Researcher: The binder covers a surface made of short helices and loops, with exposed hydrophobic side chains bordered by charged ones. The target is a Vibrio polymerase nucleotidyl transferase domain-containing protein, or possibly one domain of it.

Target sequence: MTLPVIDPKQPFQPEYQSAIADLVRFWRAGAGQALHSIYLYGSVARKTAQPNRSNLDVVVVTHGAFEENRATLINTIRWRFQKSYPWITDVSIKMATVEEIATLEAIFSWGFMLRHCCVCVYGDNLAECFGHYEPSWEIAKHWNMDVGDWLNYYRDKIAKASSEQEQISAQQMVAKKLLRASYSLIMYRDKQWFDDPIECGTHFLRYHPEKQLEIERLGLLLKQRAIPKRSVIGLLDSFGPWLVAQYKKTEFRIG

Starting minibinder sequence: SSRAAFERFVAEVQERLESMSDDEIDRLVDAVLSEARDPSSGRTRAFISRVKRLLRYLKRSDMESDIFKKLLDQLIALIEEFLR

A model of the two together, with the target as the first chain:
């Protein structure tokens, strides 16, 4: 059984169609012959974006290293989109070369992302060269074996946060990671894949209903308000070690 | 010897990976990596599991032949380095 892909023929939401066309135009003009392909991921790619809340999440693939104009082009695009498309909260751009992607090191990161999380909006879709992915522990481990590092980093960042905005940002980042990491533990059994943290939590609970309270608390951390630091750190210190231990149990699983 | 086991592994996967069952893949991987310096260690056991997952992926993915050959050669090189 292979994992589903995002339907490339489903039209994007009307609010985003001009922005996507402009994105492609700007990259073609700025990167020229260096440009291989452009992809969207996240809520815009899934056609669930919300104006004034959703980013435009972009992957740009180039033939070789694209260093000369990179920062200038990205800054120009961000500036133009801020003026022309103020309902897009940020333009998030990831870049890679064709050579970086077509490797054993990248096939379950970039390759999986391009195949199952993206819609190709310009150029030849590289993911078609990689064939099909099945649910496997390689996907789960590659994406989320680092969850312990995230717990350590964000525990410290939340403890030291000096402003409400700083704390809210850190809460949201670690909560998204924990929800996605939780789902990855059961992806092999569920035979699906989800990028949305709320869906990740919902599907995870079908296999771990005893974690209902923890998943609900993680959902609260996604909201635009600071939760008392002691409560957040308490959640990280209780649920976090359990999750890390679950990943350790998968060390020798094949898939 | 380690070198002989590695060469048998390479010959088998290059010749017939696409027709091998998961059990055949698993046995082939177990056989070649039994020649590692510490075959019962956690590090070696984790590597064995990863090689099995990667070979199963390469077998099933139906990827383009040039990409398939490139990735298989990289995996073979990774195993050779691990056995060194």
């Amino acid at each position: 059984m292979t994992l589903p892909v995002i339907d490339p023929k489903q039209p994007f939401q009307p609010e985003y169609q001009s922005a996507i066309a402009d994105l492609v135009r700007f990259w073609r003009a700025g990167a020229g012959q260096a440009l291989h392909s452009i992809y969207l991921y996240g809520s815009v790619a899934r056609k669930t974006a919300q104006p004034n809340r959703s980013n435009l999440d972009v992957v740009v693939v180039t033939h070789g290293a694209f260093e000369e104009n990179r920062a200038t082009l990205i800054n120009t695009i961000r500036w133009r989109f801020q003026k022309s498309y103020p309902w897009i909260t940020d333009v998030s751009i990831k870049m890679a070369t064709v050579e970086e992607i077509a490797t054993l090191e990248a096939i379950f990161s970039w390759g999986f992302m391009l195949r199952h999380c993206c819609v190709c909006v310009y150029g030849d879709n590289l993911a078609e060269c990689f064939g099909h992915y099945e649910p496997s522990w390689e996907i789960a481990k590659h994406w989320n074996m680092d969850v312990g590092d995230w717990l350590n980093y964000y525990r410290d960042k939340i403890a030291k946060a000096s402003s409400e905005q700083e704390q809210i940002s850190a809460q949201q980042m670690v909560a998204k990671k924990l929800l996605r990491a939780s789902y990855s533990l059961i992806m092999y059994r569920d035979k699906q894949w989800f990028d949305d943290p709320i869906e990740c939590g919902t599907h995870f609970l079908r296999y771990h209903p005893e974690k209902q309270l923890e998943i609900e608390r993680l959902g609260l951390l996604l909201k635009q308000r600071a939760i008392p630091k002691r409560s957040v750190i308490g959640l990280l210190d209780s649920f976090g070690p359990w999750l890390v231990a679950q990943y350790k149990k998968t060390e020798f699983r094949i898939g | 010897s380690s070198r002989a086991a590695f060469e048998r592994f390479v010959a088998e996967v290059q010749e017939r990976l696409e027709s091998m069952s998961d059990d055949e893949i698993d046995r082939l991987v177990d056989a070649v990596l039994s020649e590692a310096r510490d075959p019962s260690s956690g590090r070696t056991r984790a590597f064995i599991s990863r090689v099995k997952r990667l070979l199963r992926y390469l077998k099933r993915s139906d990827m383009e032949s040039d990409i398939f050959k490139k990735l298989l050669d990289q995996l073979i090189a990774l195993i050779e380095e691990f056995l060194r």

How do they meet?

Modeller: All structures and outcomes here are computed, so any statement about binding is a prediction and not a measurement. The binder's third helix runs from target Phe252 and Ile254, past Glu138 and Phe108, to His132. The following loop and fourth helix cover target Cys129, Phe130 and the stretch from Ala102 to Ile107. Each trial edits the incumbent, the best design so far.

Researcher: Binder Glu64, in that loop, rests against target Cys129 and shares a backbone hydrogen bond with it. What does Glu64Pro do?

Modeller: Predicted affinity is much lower. Pro64 still touches Cys129, but the hydrogen bond is gone, as is the one from binder Ser61 to target His132. Proline has no amide hydrogen and restricts the backbone, which probably disturbs the loop's fit.

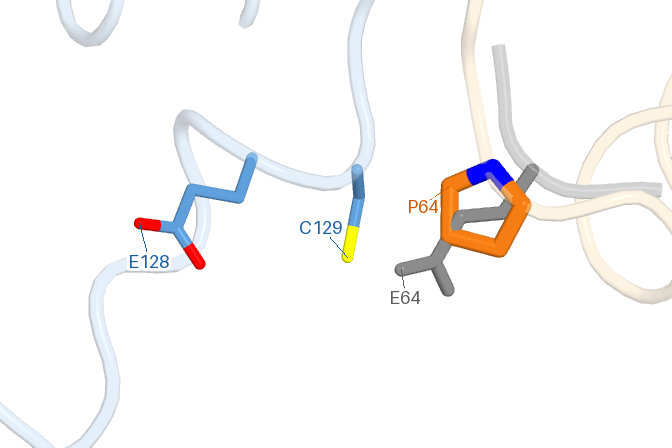
Glu64Pro beside target Glu128 and Cys129, with the old side chain gray, the new one orange and target residues blue. These views use one predicted model apiece and draw its polar contacts as dashes; only those that persist from model to model count as bonds in the text.

Researcher: What about Arg50Tyr/Ile67Met/Leu71Phe? Arg50 forms a salt bridge with target Glu138, Ile67 touches Phe130, and Leu71 meets Thr103, Leu104 and Ile107.

Modeller: Computed binding goes up, and this becomes the incumbent. Tyr50 lies against target Phe108 and Glu138, Met67 touches Cys129, and Phe71 adds Ala102 and Phe130 to leucine's contacts. The rings plausibly cover more hydrophobic surface, though this trial cannot divide the credit.

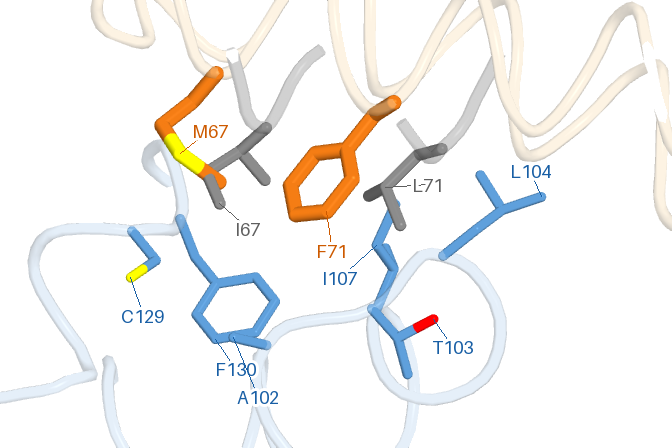
Leu71Phe and Ile67Met with target Ala102, Thr103, Leu104, Ile107, Cys129 and Phe130.

Researcher: Next is Arg56His/Met67Leu/Phe71Gln. Arg56 only grazes target Ile254, Met67 touches Cys129, and Phe71 spans the patch from Ala102 to Ile107, plus Phe130.

Modeller: The combination is predicted to weaken binding greatly. His56 has no stable contact, Leu67 reaches target Ala102, Cys129 and Phe130, and Gln71 keeps only Ile107. A polar amide on that hydrophobic patch is a likely cause, but it is not tested alone.

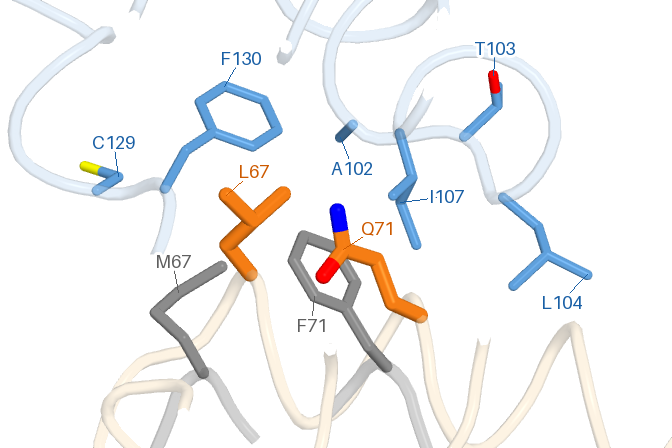
Phe71Gln and Met67Leu near target Ala102, Leu104, Ile107, Cys129 and Phe130.

Researcher: And Ser61Ala/Met63Leu? Ser61 ends the third helix, touching target Gly131 and bonding backbone to backbone with His132. Met63, in the loop, brushes Cys129, Phe130 and Gly131.

Modeller: Predicted affinity is higher, so both edits are carried forward. Ala61 keeps the backbone bond and Leu63 settles against target Phe130. Binder Tyr57 also moves its hydrogen bond from the backbone of Gly131 to that of Phe130. The pair may seat this corner more snugly.

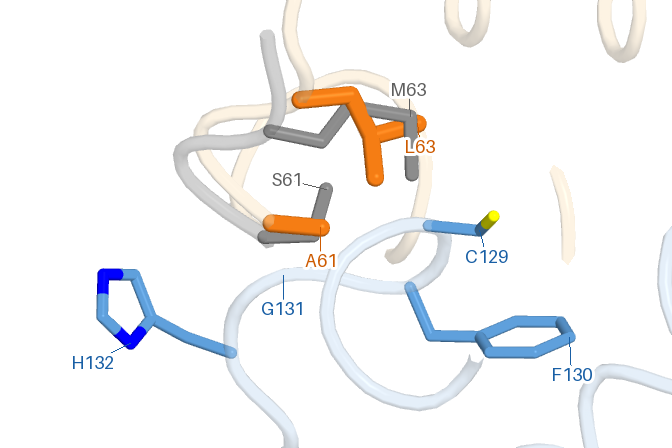
Ser61Ala and Met63Leu with target Cys129, Phe130, Gly131 and His132.

Researcher: Besides that bond, Tyr57 contacts target Ile107 and Tyr133. Binder Gln74 touches Leu104 and hydrogen-bonds to its backbone. How does Tyr57Leu/Gln74Asp fare?

Modeller: It is computed to be highly unfavorable. The binder has no reliable placement, so there are no new contacts to describe. Leucine lacks the ring and hydroxyl, while aspartate is shorter than glutamine and charged; either edit could be responsible.

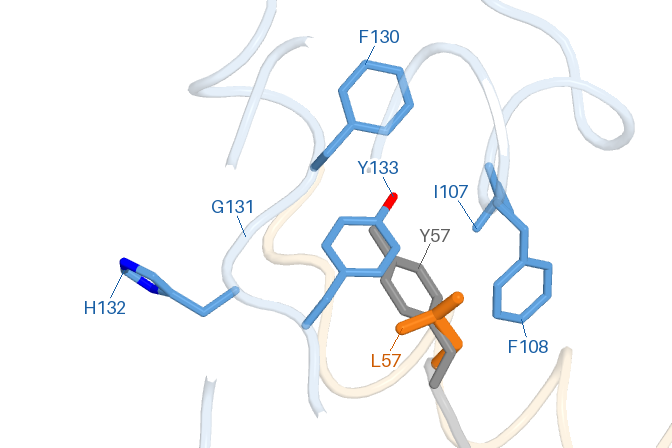
Tyr57Leu with target Ile107, Phe108, Phe130, Gly131, His132 and Tyr133.

Researcher: Binder Leu63 sits against target Phe130. What happens with Leu63Phe?

Modeller: Computed binding goes down sharply. Phe63 spreads over Cys129, Phe130 and Gly131, but the hydrogen bond from binder Tyr57 shifts back to Gly131, and binder Ser49 loses its bond to the backbone of target Phe252. The ring may be too bulky to let the helix sit as before.

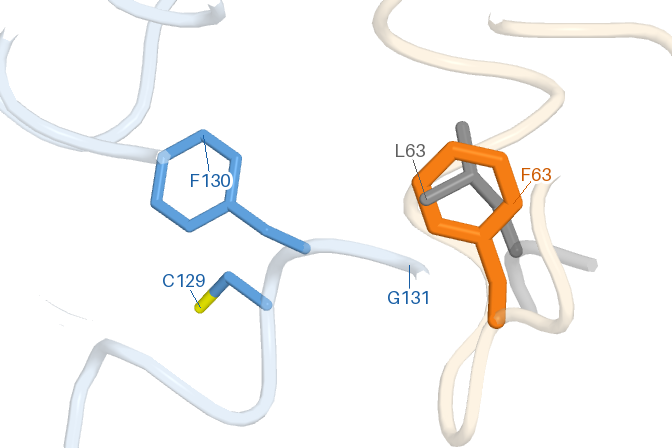
Leu63Phe beside target Cys129, Phe130 and Gly131.

Researcher: Then Arg45Gln/Phe71Leu? Arg45 leans on target Phe252, and Phe71 on Thr103, Leu104, Ile107 and Phe130.

Modeller: Predicted affinity is far lower. Gln45 still meets Phe252, whereas Leu71 no longer reaches Phe130. That suggests position 71 is the problem, although the paired edit leaves it open.

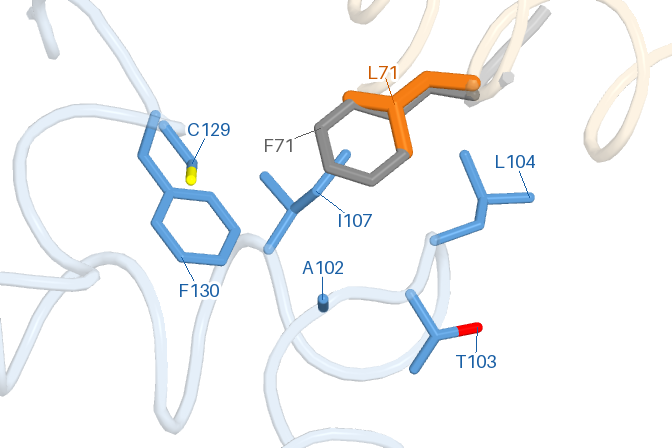
Phe71Leu with target Ala102, Thr103, Leu104, Ile107, Cys129 and Phe130.

Researcher: Arg53, in the third helix, lies against target Phe108, Ser136 and Glu138, while Phe71 covers its hydrophobic patch. What of Arg53Tyr/Phe71Ser?

Modeller: Together they are predicted to weaken binding severely. Tyr53 adds target Ile254, Gly255 and a hydrogen bond to Ser136, but Ser71 holds only Leu104. Binder Ser49 and Lys52 also lose target Phe252 and Ile254, respectively. An uncovered patch at 71, crowding at 53, or both could explain it.

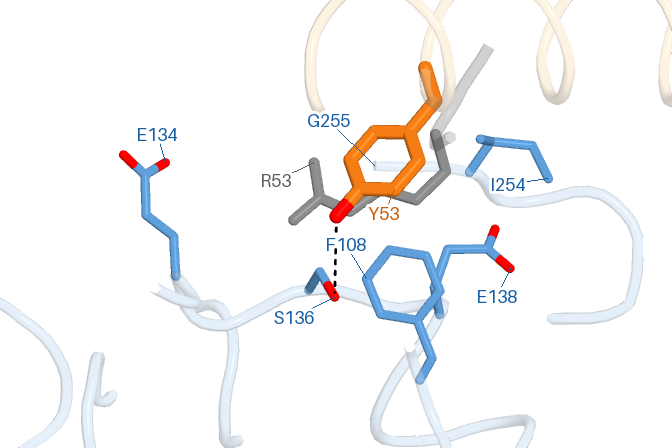
Arg53Tyr near target Phe108, Ser136, Glu138, Ile254 and Gly255.

Researcher: Binder Arg60 makes a salt bridge with target Glu134. How about Arg60Met?

Modeller: That edit is computed to be strongly unfavorable. Met60 finds no lasting partner, and farther along the helix binder Arg45 and Ser49 come off target Phe252. The charge pair probably helps hold the whole helix in position.

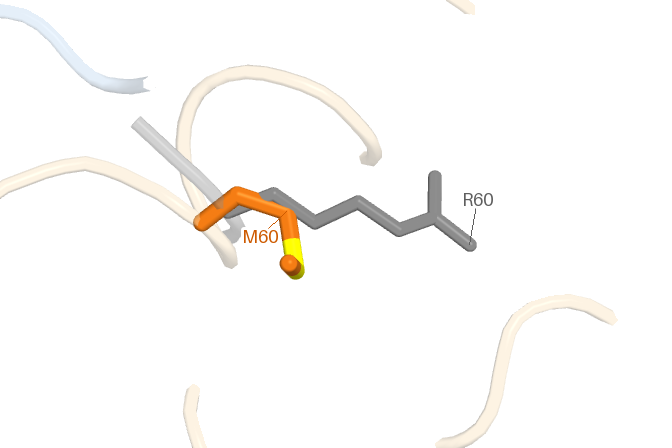
Arg60Met, with the old binder laid onto the new pose and no target residue close enough to draw.

Researcher: What does Leu63Trp do to the loop position that touches target Phe130?

Modeller: Computed binding goes down a long way. Trp63 contacts Cys129, Phe130 and Gly131, but the hydrogen bonds from binder Tyr57 to Phe130 and from Ala61 to His132 disappear. As with phenylalanine, a large ring seems to gain contact by displacing its neighbors.

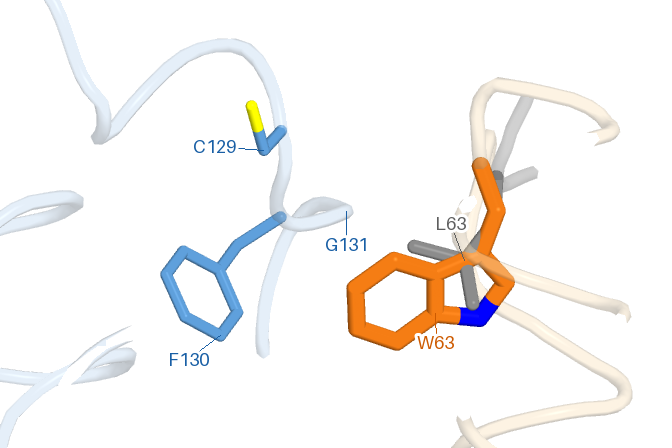
Leu63Trp beside target Cys129, Phe130 and Gly131.

Researcher: Consider Lys52Gln/Ala61Leu. Lys52 touches target Ile254, and Ala61 has the backbone bond to His132.

Modeller: Predicted affinity is much lower. Gln52 makes no consistent contact, and Leu61 meets target Phe130 but loses the His132 bond. Binder Arg45 and Ser49 leave Phe252 too. Leucine may not fit where the backbones approach so closely, though the edit at 52 could contribute.

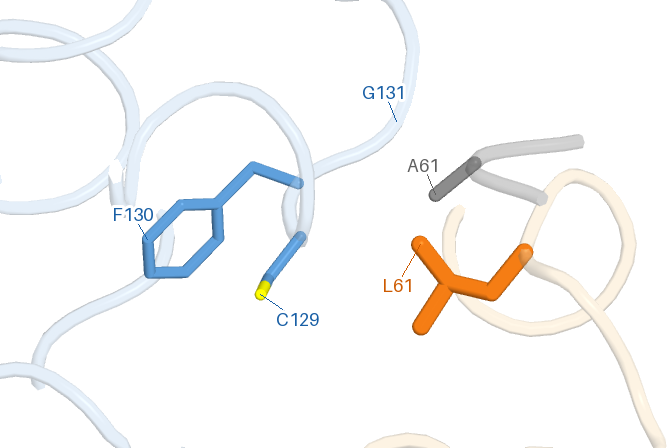
Ala61Leu near target Cys129, Phe130 and Gly131, with the old binder laid onto the new pose.

Researcher: And Phe71Leu by itself, replacing the ring that meets target Thr103, Leu104, Ile107 and Phe130?

Modeller: It is predicted to weaken binding greatly. Leu71 keeps the other contacts but again falls short of Phe130. This isolates the position: being hydrophobic is apparently not enough, and the ring's reach across to Phe130 likely matters.

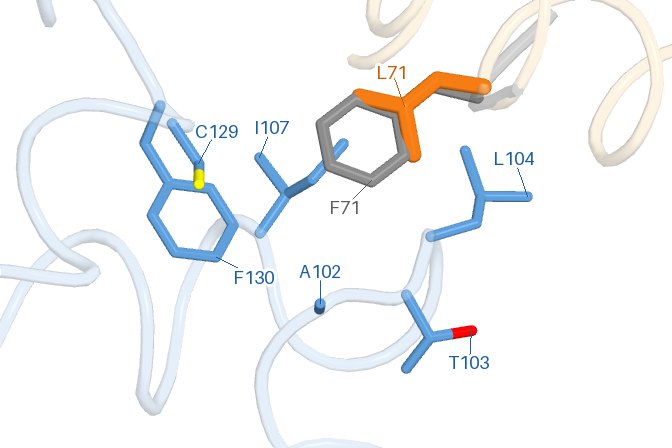
Phe71Leu among target Ala102, Thr103, Leu104, Ile107, Cys129 and Phe130.

Researcher: Binder Tyr57 touches target Ile107 and Tyr133 and bonds to the backbone of Phe130. What about Tyr57Phe?

Modeller: Computed binding goes down. Phe57 contacts Ile107, Phe130 and Tyr133, so the ring stays engaged, but it cannot make the hydrogen bond. The hydroxyl appears to be useful in its own right.

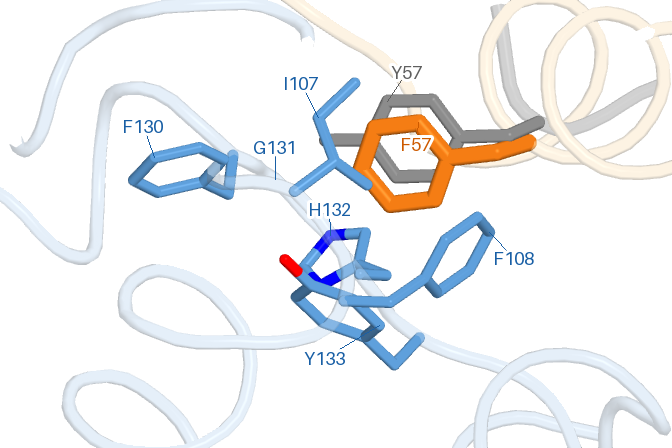
Tyr57Phe with target Ile107, Phe108, Phe130, Gly131, His132 and Tyr133.

Researcher: How does Arg53Met/Tyr57Phe/Met67Ala fare? Arg53 meets target Phe108, Ser136 and Glu138, Tyr57 has its ring contacts and Phe130 bond, and Met67 touches Cys129.

Modeller: The set is computed to be very unfavorable. Met53 extends to target Ile254 and Gly255, Phe57 adds Phe108 but lacks the bond, and Ala67 still touches Cys129. The missing hydroxyl probably contributes, but the contacts do not explain the size of the drop.

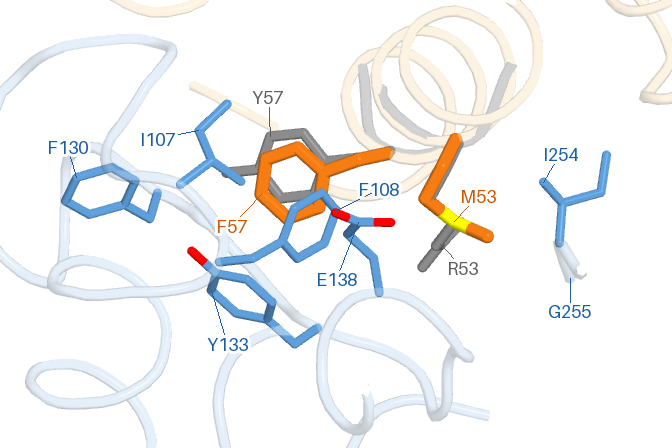
Arg53Met and Tyr57Phe with target Ile107, Phe108, Phe130, Tyr133, Glu138, Ile254 and Gly255.

Researcher: What about Arg53Ala, at that same position against target Phe108, Ser136 and Glu138?

Modeller: Predicted affinity is higher, making this the incumbent. Ala53 retains Phe108 and Glu138, while binder Ser49 trades its hydrogen bond to the Phe252 backbone for one to target Lys141. Arg53 has no salt bridge with Glu138 in the preceding incumbent, so removing a long, charged side chain may cost little and let the helix settle.

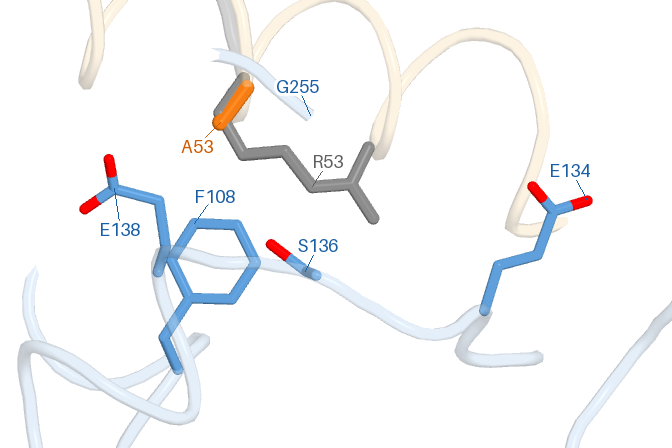
Arg53Ala near target Phe108, Glu134, Ser136, Glu138 and Gly255.

Researcher: On that background, what does Tyr57Phe/Phe71Leu do? Both old residues touch target Ile107; Tyr57 also meets Tyr133 and bonds to Phe130, and Phe71 meets Thr103, Leu104 and Phe130.

Modeller: Computed binding goes down steeply. Phe57 picks up target Phe108, but neither new residue engages Phe130. Binder Tyr50 loses Phe108 and Glu138, and Ser49 loses its Lys141 bond. This agrees with the separate trials of each edit and suggests that Phe130 is a central anchor.

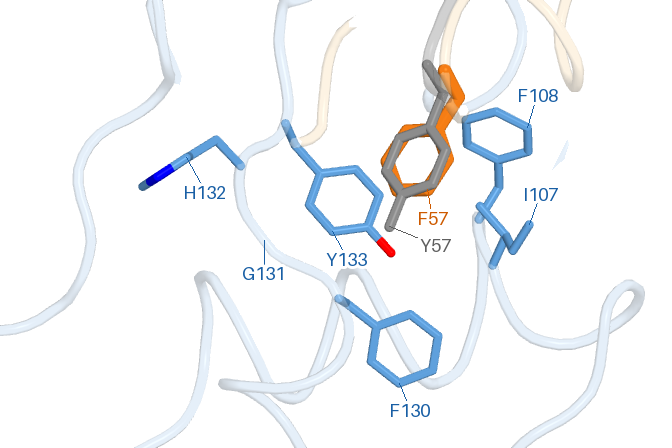
Tyr57Phe among target Ile107, Phe108, Phe130, Gly131, His132 and Tyr133.

Researcher: Binder Met67 touches target Cys129. What happens with Met67Ile?

Modeller: Predicted affinity is essentially unchanged, and the incumbent keeps methionine. Ile67 makes the same contact, so either hydrophobic side chain seems to serve.

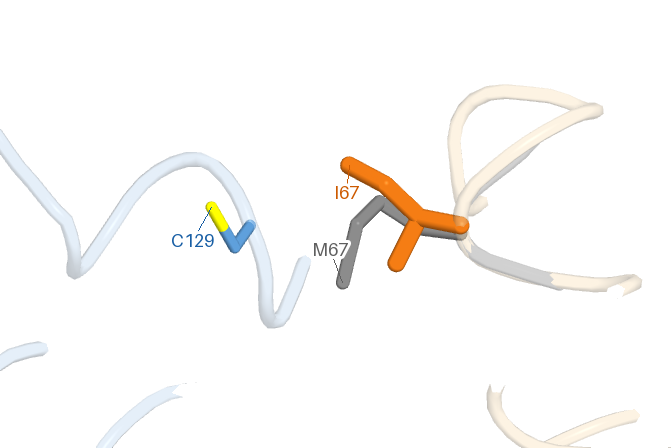
Met67Ile beside target Cys129.

Researcher: Which design comes out best overall?

Modeller: The one carrying Arg50Tyr/Arg53Ala/Ser61Ala/Met63Leu/Ile67Met/Leu71Phe. Its predicted affinity is far higher than the starting design's, and its interface is modelled with confidence.

Final sequence: SSRAAFERFVAEVQERLESMSDDEIDRLVDAVLSEARDPSSGRTRAFISYVKALLRYLKRADLESDMFKKFLDQLIALIEEFLR

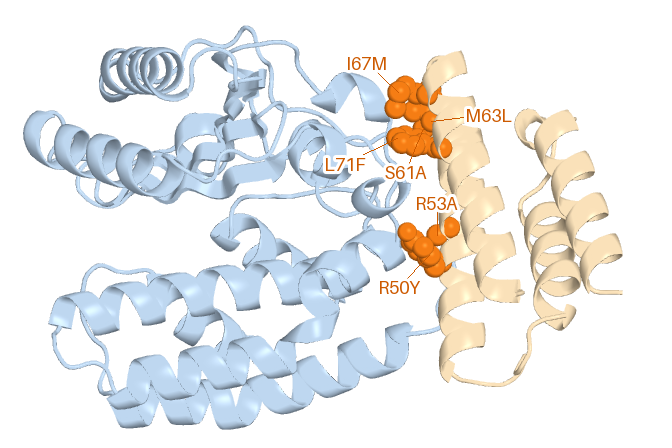
The whole final complex, with the target pale blue, the binder pale orange and side chains that differ from the start as orange spheres.

Researcher: So what does this target want from a binder?

Modeller: The predictions favor close hydrophobic coverage of target Leu104, Ile107, Phe108 and Phe130, secured by polar contacts. On the binder, the clearest preferences are phenylalanine at 71 to reach Phe130, tyrosine at 57 to bond with its backbone, arginine at 60 to pair with Glu134, and a small alanine at 53. Leucine suits 63, and either methionine or isoleucine suits 67. Tyr50 and Ala61 belong to the best design, though neither is tested alone.

The predictions argue against large rings at 63, proline at 64, smaller or polar residues at 71, and losing the hydroxyl at 57 or the charge at 60. Bulk at 61 is suspect too. Extra contacts are not expected to help when they displace the hydrogen bonds to the target backbone around Phe130 and His132.